# Side-chain swaps in a minibinder against ribosomal protein uL23

The target is large ribosomal subunit protein uL23 from Katanobacteria.

Target sequence: MPKLTKSIYNLITTEKTTRIKDGQNKYTFLTNRSLSVAKAKKEIEEAFKVDVENVHAIIMPGRKKRIGRTNNYTRLPASKKVVVKLKAGQKIDIAKKVPTASEKKEDAKND

Starting minibinder: SNLMTMTELMSRVIDRLEDRGFDEDRVMEVAFEVLVDYAEEVAGPGNEDQGAIKFTEEQLDEFERLVLAELQS

Predicted starting complex, target first:
Amino acid sequence: MPKLTKSIYNLITTEKTTRIKDGQNKYTFLTNRSLSVAKAKKEIEEAFKVDVENVHAIIMPGRKKRIGRTNNYTRLPASKKVVVKLKAGQKIDIAKKVPTASEKKEDAKND
Amino acid sequence: SNLMTMTELMSRVIDRLEDRGFDEDRVMEVAFEVLVDYAEEVAGPGNEDQGAIKFTEEQLDEFERLVLAELQS
């Protein structure tokens, strides 16, 4: 069971990422904001025993959260997503976990 | 020249599309997937630190059009 406990938190499995996986062999990971592309490539290659062809890191803004009933907003912390493309014929085989209601509630909860 | 960061680009597009009535969660998901390809076009393939990429107002408008098209497909 591949996992990474330091800098890569989880594999993002949504309906969209499943479609991309099927057509482009790309996988999206939620990572520590400080993780560099070079380190991400190495950690993924070592953890999952795959050859990574391309890595892109994207810093996503945090969700907006309204302060009370005012027009003032604060943002939750930004997150980093890393999209990897594997060499043709390689796949990351993580035991499929059905996204749980609690996990979705924690990630999607906002104001 | 008015250049913006990737984070600002995302925030502005998300705000614009939310104002048009799209769900924030769906907008963020779709915009992320579109941005993966769009940032590669702007900066070139395989860039290590895409957080340093800067975008113009024209690129913001183009990115928004791409995201909107995907939301409506």

All structures and binding outcomes here are computational predictions, and none has been measured.

## T7E and M28E

With T7E and M28E, predicted binding is about unchanged, so the starting design stays. Binder Glu7 forms a salt bridge with target Arg33, and Glu28 forms one with target Arg63, which methionine only touched. Binder Asp15 loses its bridge to target Arg75, possibly offsetting these gains.

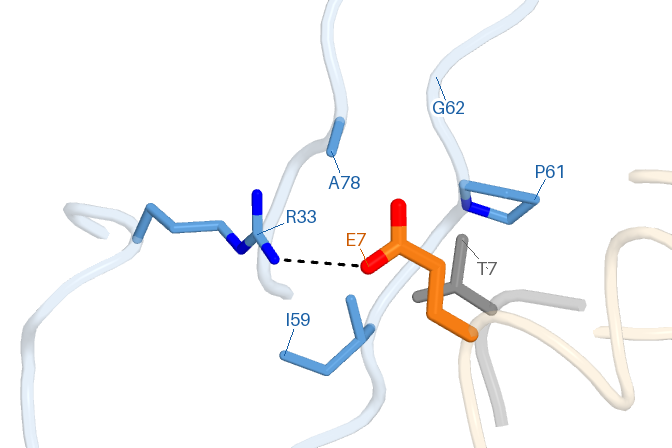
T7E with target Arg33, Ile59 and Pro61; the old side chain is gray, the new one orange and target residues blue. In every panel, a dashed line is a polar contact in that particular model; some don't hold up in repeat predictions, and the text doesn't count them.

## E24Q and E48I

E24Q and E48I strengthen the modelled interaction and are carried forward. Binder residue 24 trades a salt bridge with target Arg63 for a hydrogen bond to the target's Lys64 backbone. In the binder's loop, Glu48 only grazed target Val37, whereas Ile48 rests against target His56 and pairs backbone to backbone with Val55 and Ala57. A β-branched residue may suit this strand-like pairing, though neither swap is tested alone.

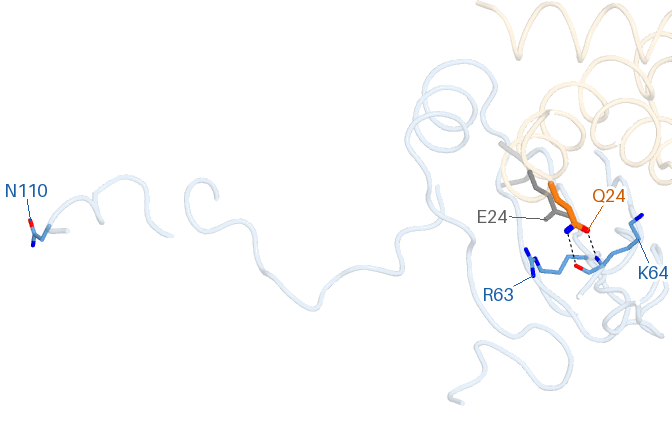
E24Q beside target Arg63 and Lys64.

## F32Q and N47W

The F32Q and N47W variant comes out behind the best design so far in the prediction. Binder Phe32 spans target Thr28, Ile58, Met60 and Lys81, while the smaller, polar glutamine retains only Met60. Binder Trp47 engages target His56 in place of Val37, Asn54 and Val55, and the adjacent backbone pairing partly opens. Either swap could be responsible.

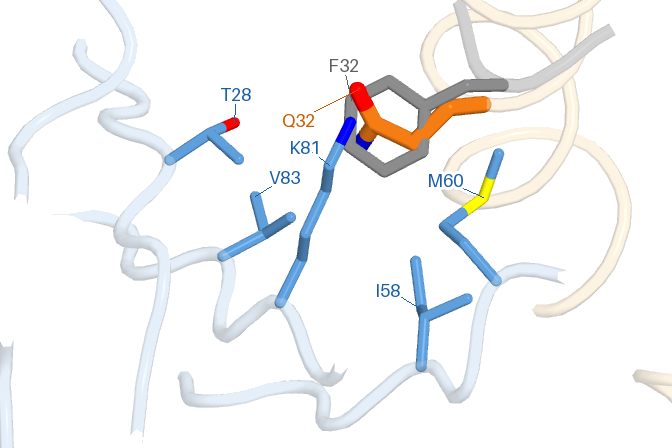
F32Q among target Thr28, Ile58, Met60 and Lys81.

## V36I and Q50D

Together, V36I and Q50D outperform the best design so far in silico, and both are kept. The larger binder Ile36 reaches target Ile20 as well as Val83. Binder residue 50 gives up a backbone hydrogen bond to target Ala57 but gains a salt bridge with Lys80. Both nonpolar coverage and charge pairing may contribute.

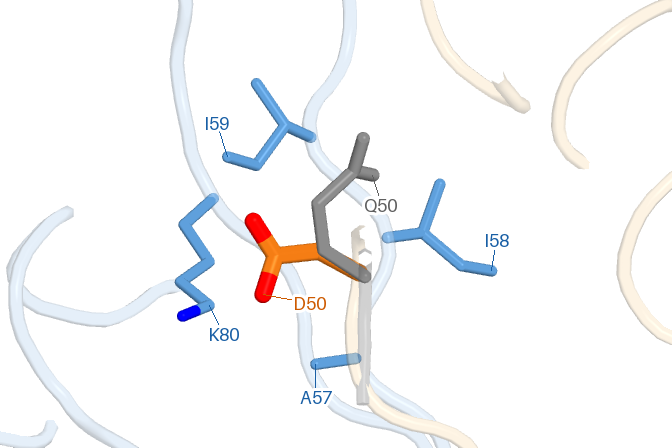
Q50D near target Ala57, Ile59 and Lys80.

## Q24S and D49N

Predicted binding is weaker with Q24S and D49N. Binder Ser24 seems too short to keep glutamine's hydrogen bond to the target's Lys64 backbone or its contact with Arg63. Binder Asn49 still touches target Val37, although it removes a negative charge near Lys80.

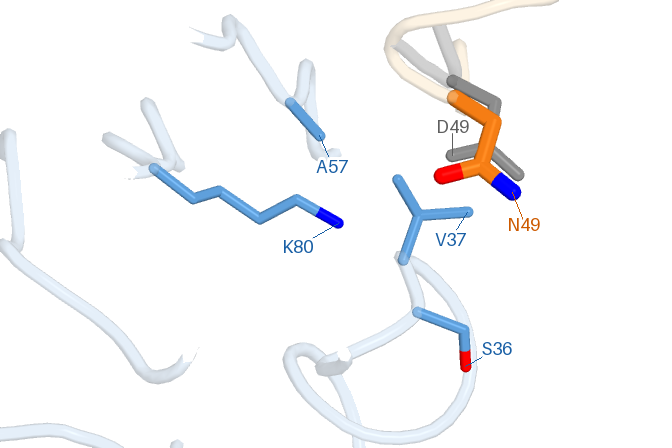
D49N with target Val37 and Lys80.

## D37K and G46A

Combining D37K with G46A weakens the modelled interaction. Reversing the charge at binder position 37 moves its salt bridge from target Lys16 to Asp22, and binder Ala46 adds a backbone hydrogen bond to target His56. Contacts lost elsewhere, with target Pro61 and Lys16, may outweigh these additions.

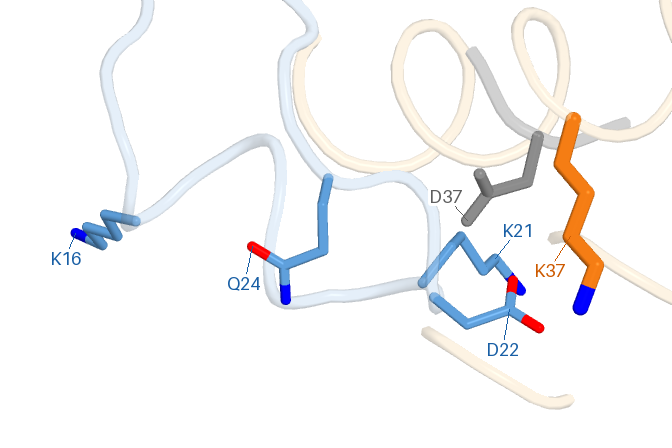
D37K amid target Lys16, Lys21 and Asp22.

## S11T and G46R

S11T and G46R leave the prediction essentially level and are not adopted. Binder Thr11 meets target Pro61 as serine did, and binder Arg46, like glycine, only brushes target Asn54 and Val55.

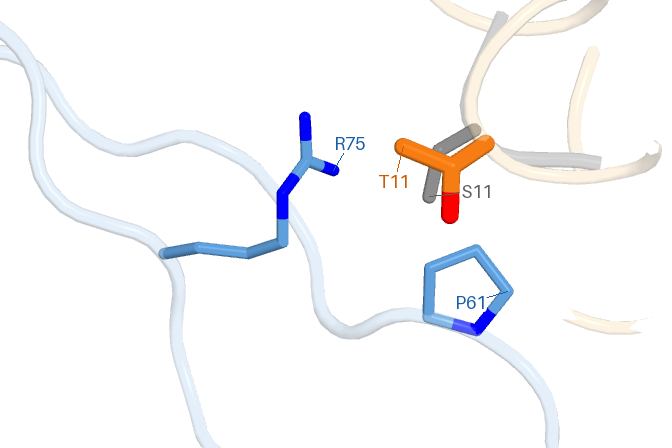
S11T alongside target Pro61 and Arg75.

## Q24E and F32M

The variant with Q24E and F32M underperforms in silico. Binder Glu24 keeps the hydrogen bond to target Lys64 and pairs with Arg75, but binder Met32 touches only target Met60. As with glutamine, the shrunken contact suggests that this patch prefers a broad aromatic ring, though the swap is not isolated.

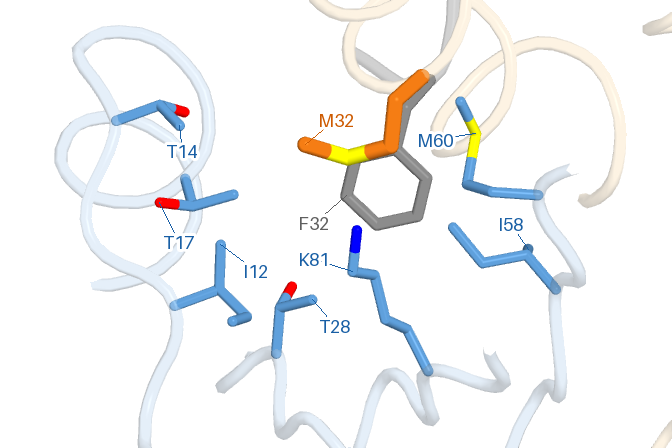
F32M facing target Thr28, Ile58, Met60 and Lys81.

## I14A and E40F

I14A with E40F comes out behind in the prediction. Binder Phe40 lies against target Lys26, His56 and Val83 but cannot form glutamate's salt bridge to Lys26. Binder Ala14 loses a marginal contact with target Pro61, and binder Asp50 loses its bridge to target Lys80. The added nonpolar contact may not repay these losses.

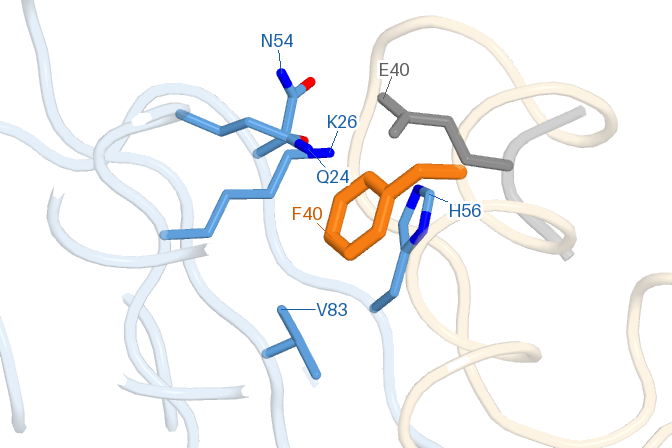
E40F against target Lys26, His56 and Val83.

## N2P, I36D and I48V

With N2P, I36D and I48V, predicted binding is stronger, making this the best design so far. Binder Asp36 leaves target Ile20 and keeps Val83, adding a salt bridge to Lys26 and hydrogen bonds to His56. Binder Val48 preserves isoleucine's contacts, and position 2 stays off the interface. The new polar network is a plausible cause, but the three swaps arrive together.

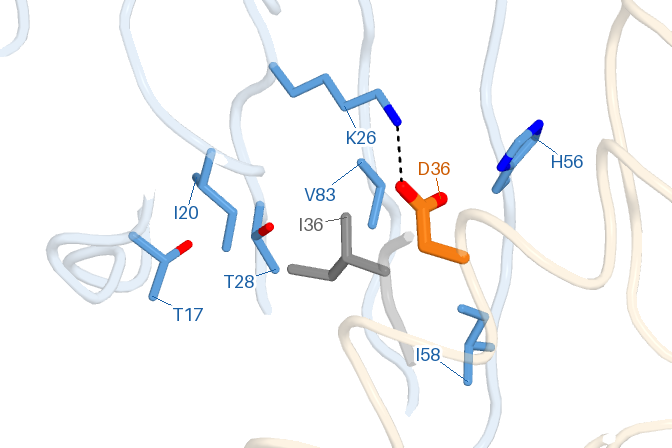
I36D with target Ile20, Lys26, His56 and Val83.

## V48G and D50M

The modelled interaction gets far weaker with V48G and D50M. Binder Gly48 retains the backbone pairing but has no side chain to cover target His56, and its flexibility may make the loop costlier to order. At binder position 50, methionine removes a charge and exchanges contact with target Ile59 for a backbone hydrogen bond to Ala57.

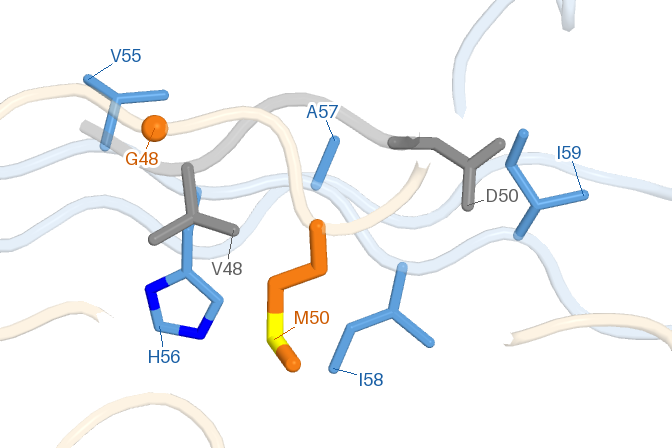
V48G and D50M along target Val55 to Ile59.

## D19N and D36N

D19N and D36N give weaker predicted binding. Binder Asn36 still hydrogen-bonds to target His56, but loses its backbone bond to that residue and the salt bridge to Lys26. Binder Asp19 scarcely reached target Lys64, so the charge at position 36 probably matters more.

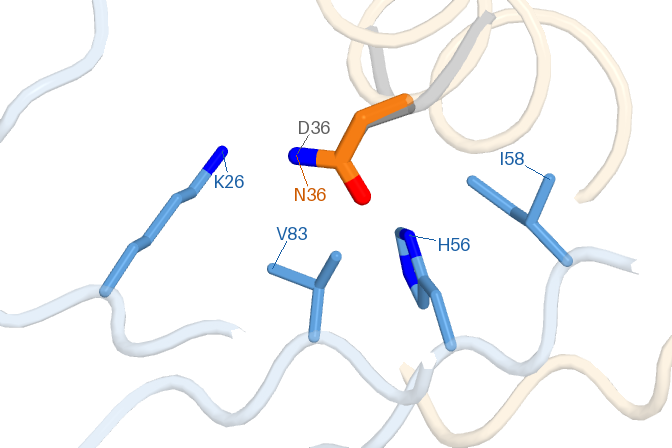
D36N near target Lys26, His56 and Val83.

## E33Q and D50N

The E33Q and D50N variant falls far behind in the prediction. Binder residue 33 slips off target Ile20, and residue 50 shifts from target Ile59 to Ala57. Neither acid had a salt bridge in the best design so far, so their direct contacts hardly explain so large a drop. Bridges lost elsewhere, from binder Glu18 and Asp37, may contribute.

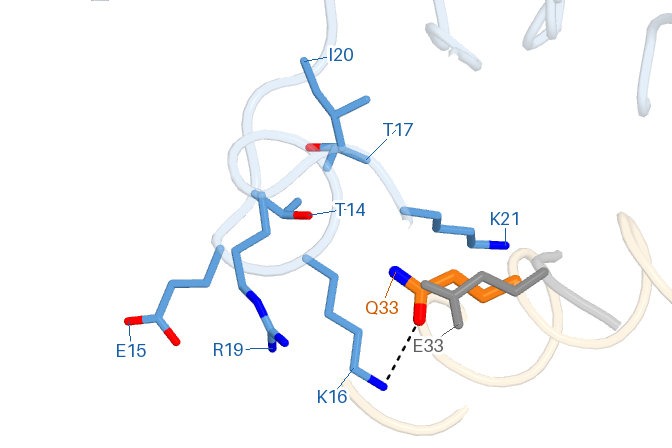
E33Q beside target Thr14, Lys16 and Ile20.

## V13A, G46K and V48I

V13A, G46K and V48I make no clear difference in silico and are set aside. Binder position 13 has no lasting target contact either way. Binder Lys46 keeps glycine's backbone hydrogen bond to target His56, and binder Ile48 reproduces valine's contacts.

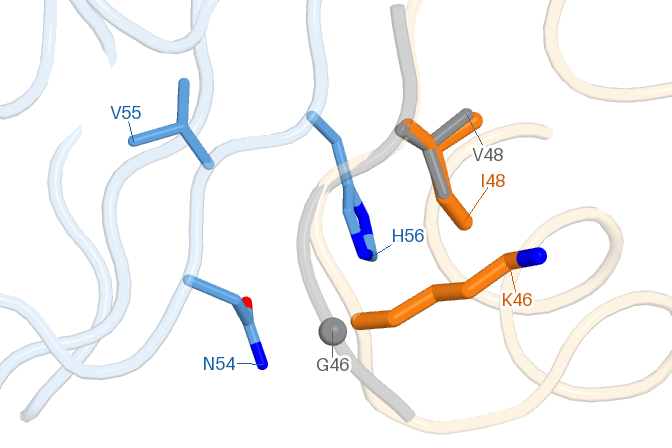
V48I and G46K with target Asn54, Val55 and His56.

## G46K and V48I

On their own, G46K and V48I again roughly match the best design so far in the prediction and are not kept. Both positions hold their contacts, suggesting that isoleucine and valine serve equally well and that V13A had little effect.

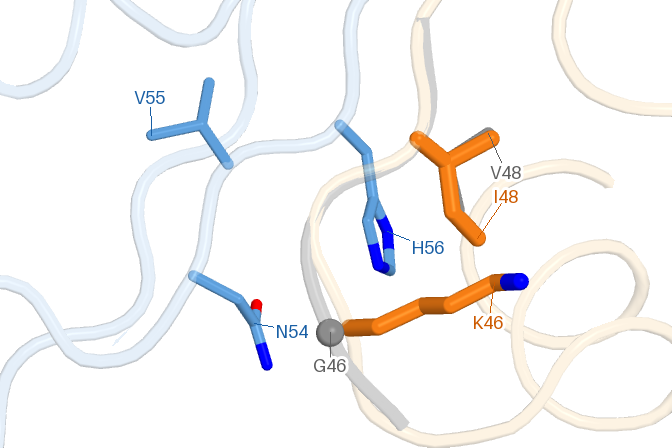
V48I and G46K next to target Asn54 to His56.

## T7A, E29D and V48T

Predicted binding weakens with T7A, E29D and V48T. Binder Ala7 still meets target Ile59, and binder position 29 remains outside the interface. Binder Thr48 keeps the backbone pairing but loses contact with target His56, as does binder Asp36. Threonine resembles valine in shape, so its polarity may be the drawback.

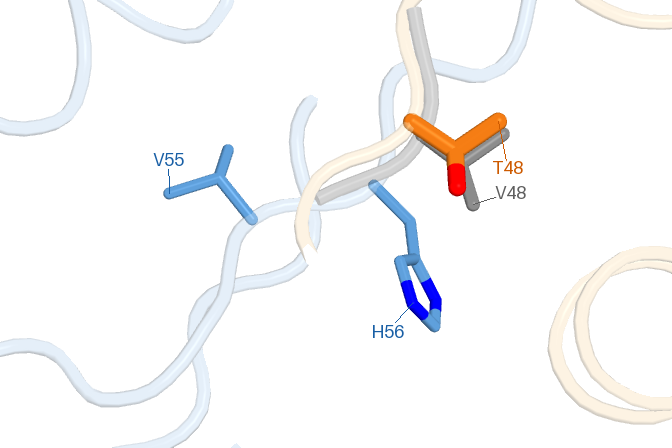
V48T by target Val55 and His56.

## T7E, D25E and V48G

The T7E, D25E and V48G variant underperforms in silico. Binder Glu7 gains a salt bridge to target Arg33, and Glu25 preserves the one to target Arg63. Binder Gly48, however, loses the backbone pairing and only skims target His56, again suggesting a need for a nonpolar side chain there.

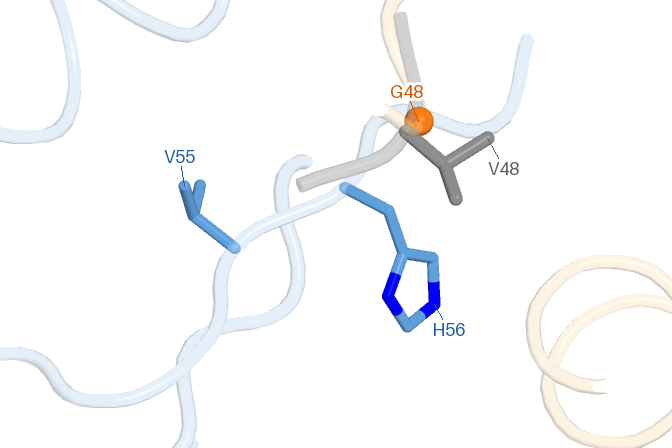
V48G opposite target Val55 and His56.

## N2P, E24Q, V36D, E48V and Q50D combined

The best design overall carries N2P, E24Q, V36D, E48V and Q50D relative to the start. Its predicted binding is far stronger, and its interface is modelled with confidence.

Final minibinder: SPLMTMTELMSRVIDRLEDRGFDQDRVMEVAFEVLDDYAEEVAGPGNVDDGAIKFTEEQLDEFERLVLAELQS

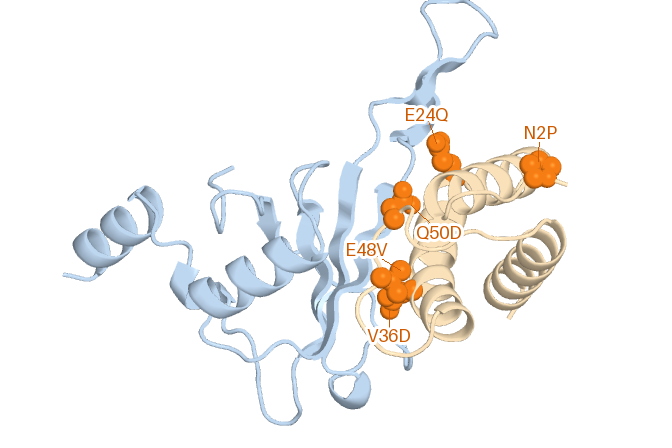
The final complex, with the target pale blue, the binder pale orange and side chains that differ from the start as orange spheres.

Because the swaps come in groups, preferences at single positions are inferences. The predictions favor an aromatic binder Phe32 over target Ile58 and Met60, flanked by binder Met6, Met10 and Met28. They also favor valine or isoleucine at binder position 48, covering target His56 while the backbone pairs with Val55 and Ala57.

Around these nonpolar contacts, they favor binder Asp36 facing target Lys26 and His56, and binder Gln24 reaching the target's Lys64 backbone. Acids at binder positions 15, 18 and 25 complement target Arg63, Lys64 and Arg75.

The predictions disfavor variants that replace Phe32, shorten Gln24, put glycine or threonine at position 48, or remove the binder's acids at 33, 36, 37, 40 or 50. Extra salt bridges alone do not ensure a predicted gain.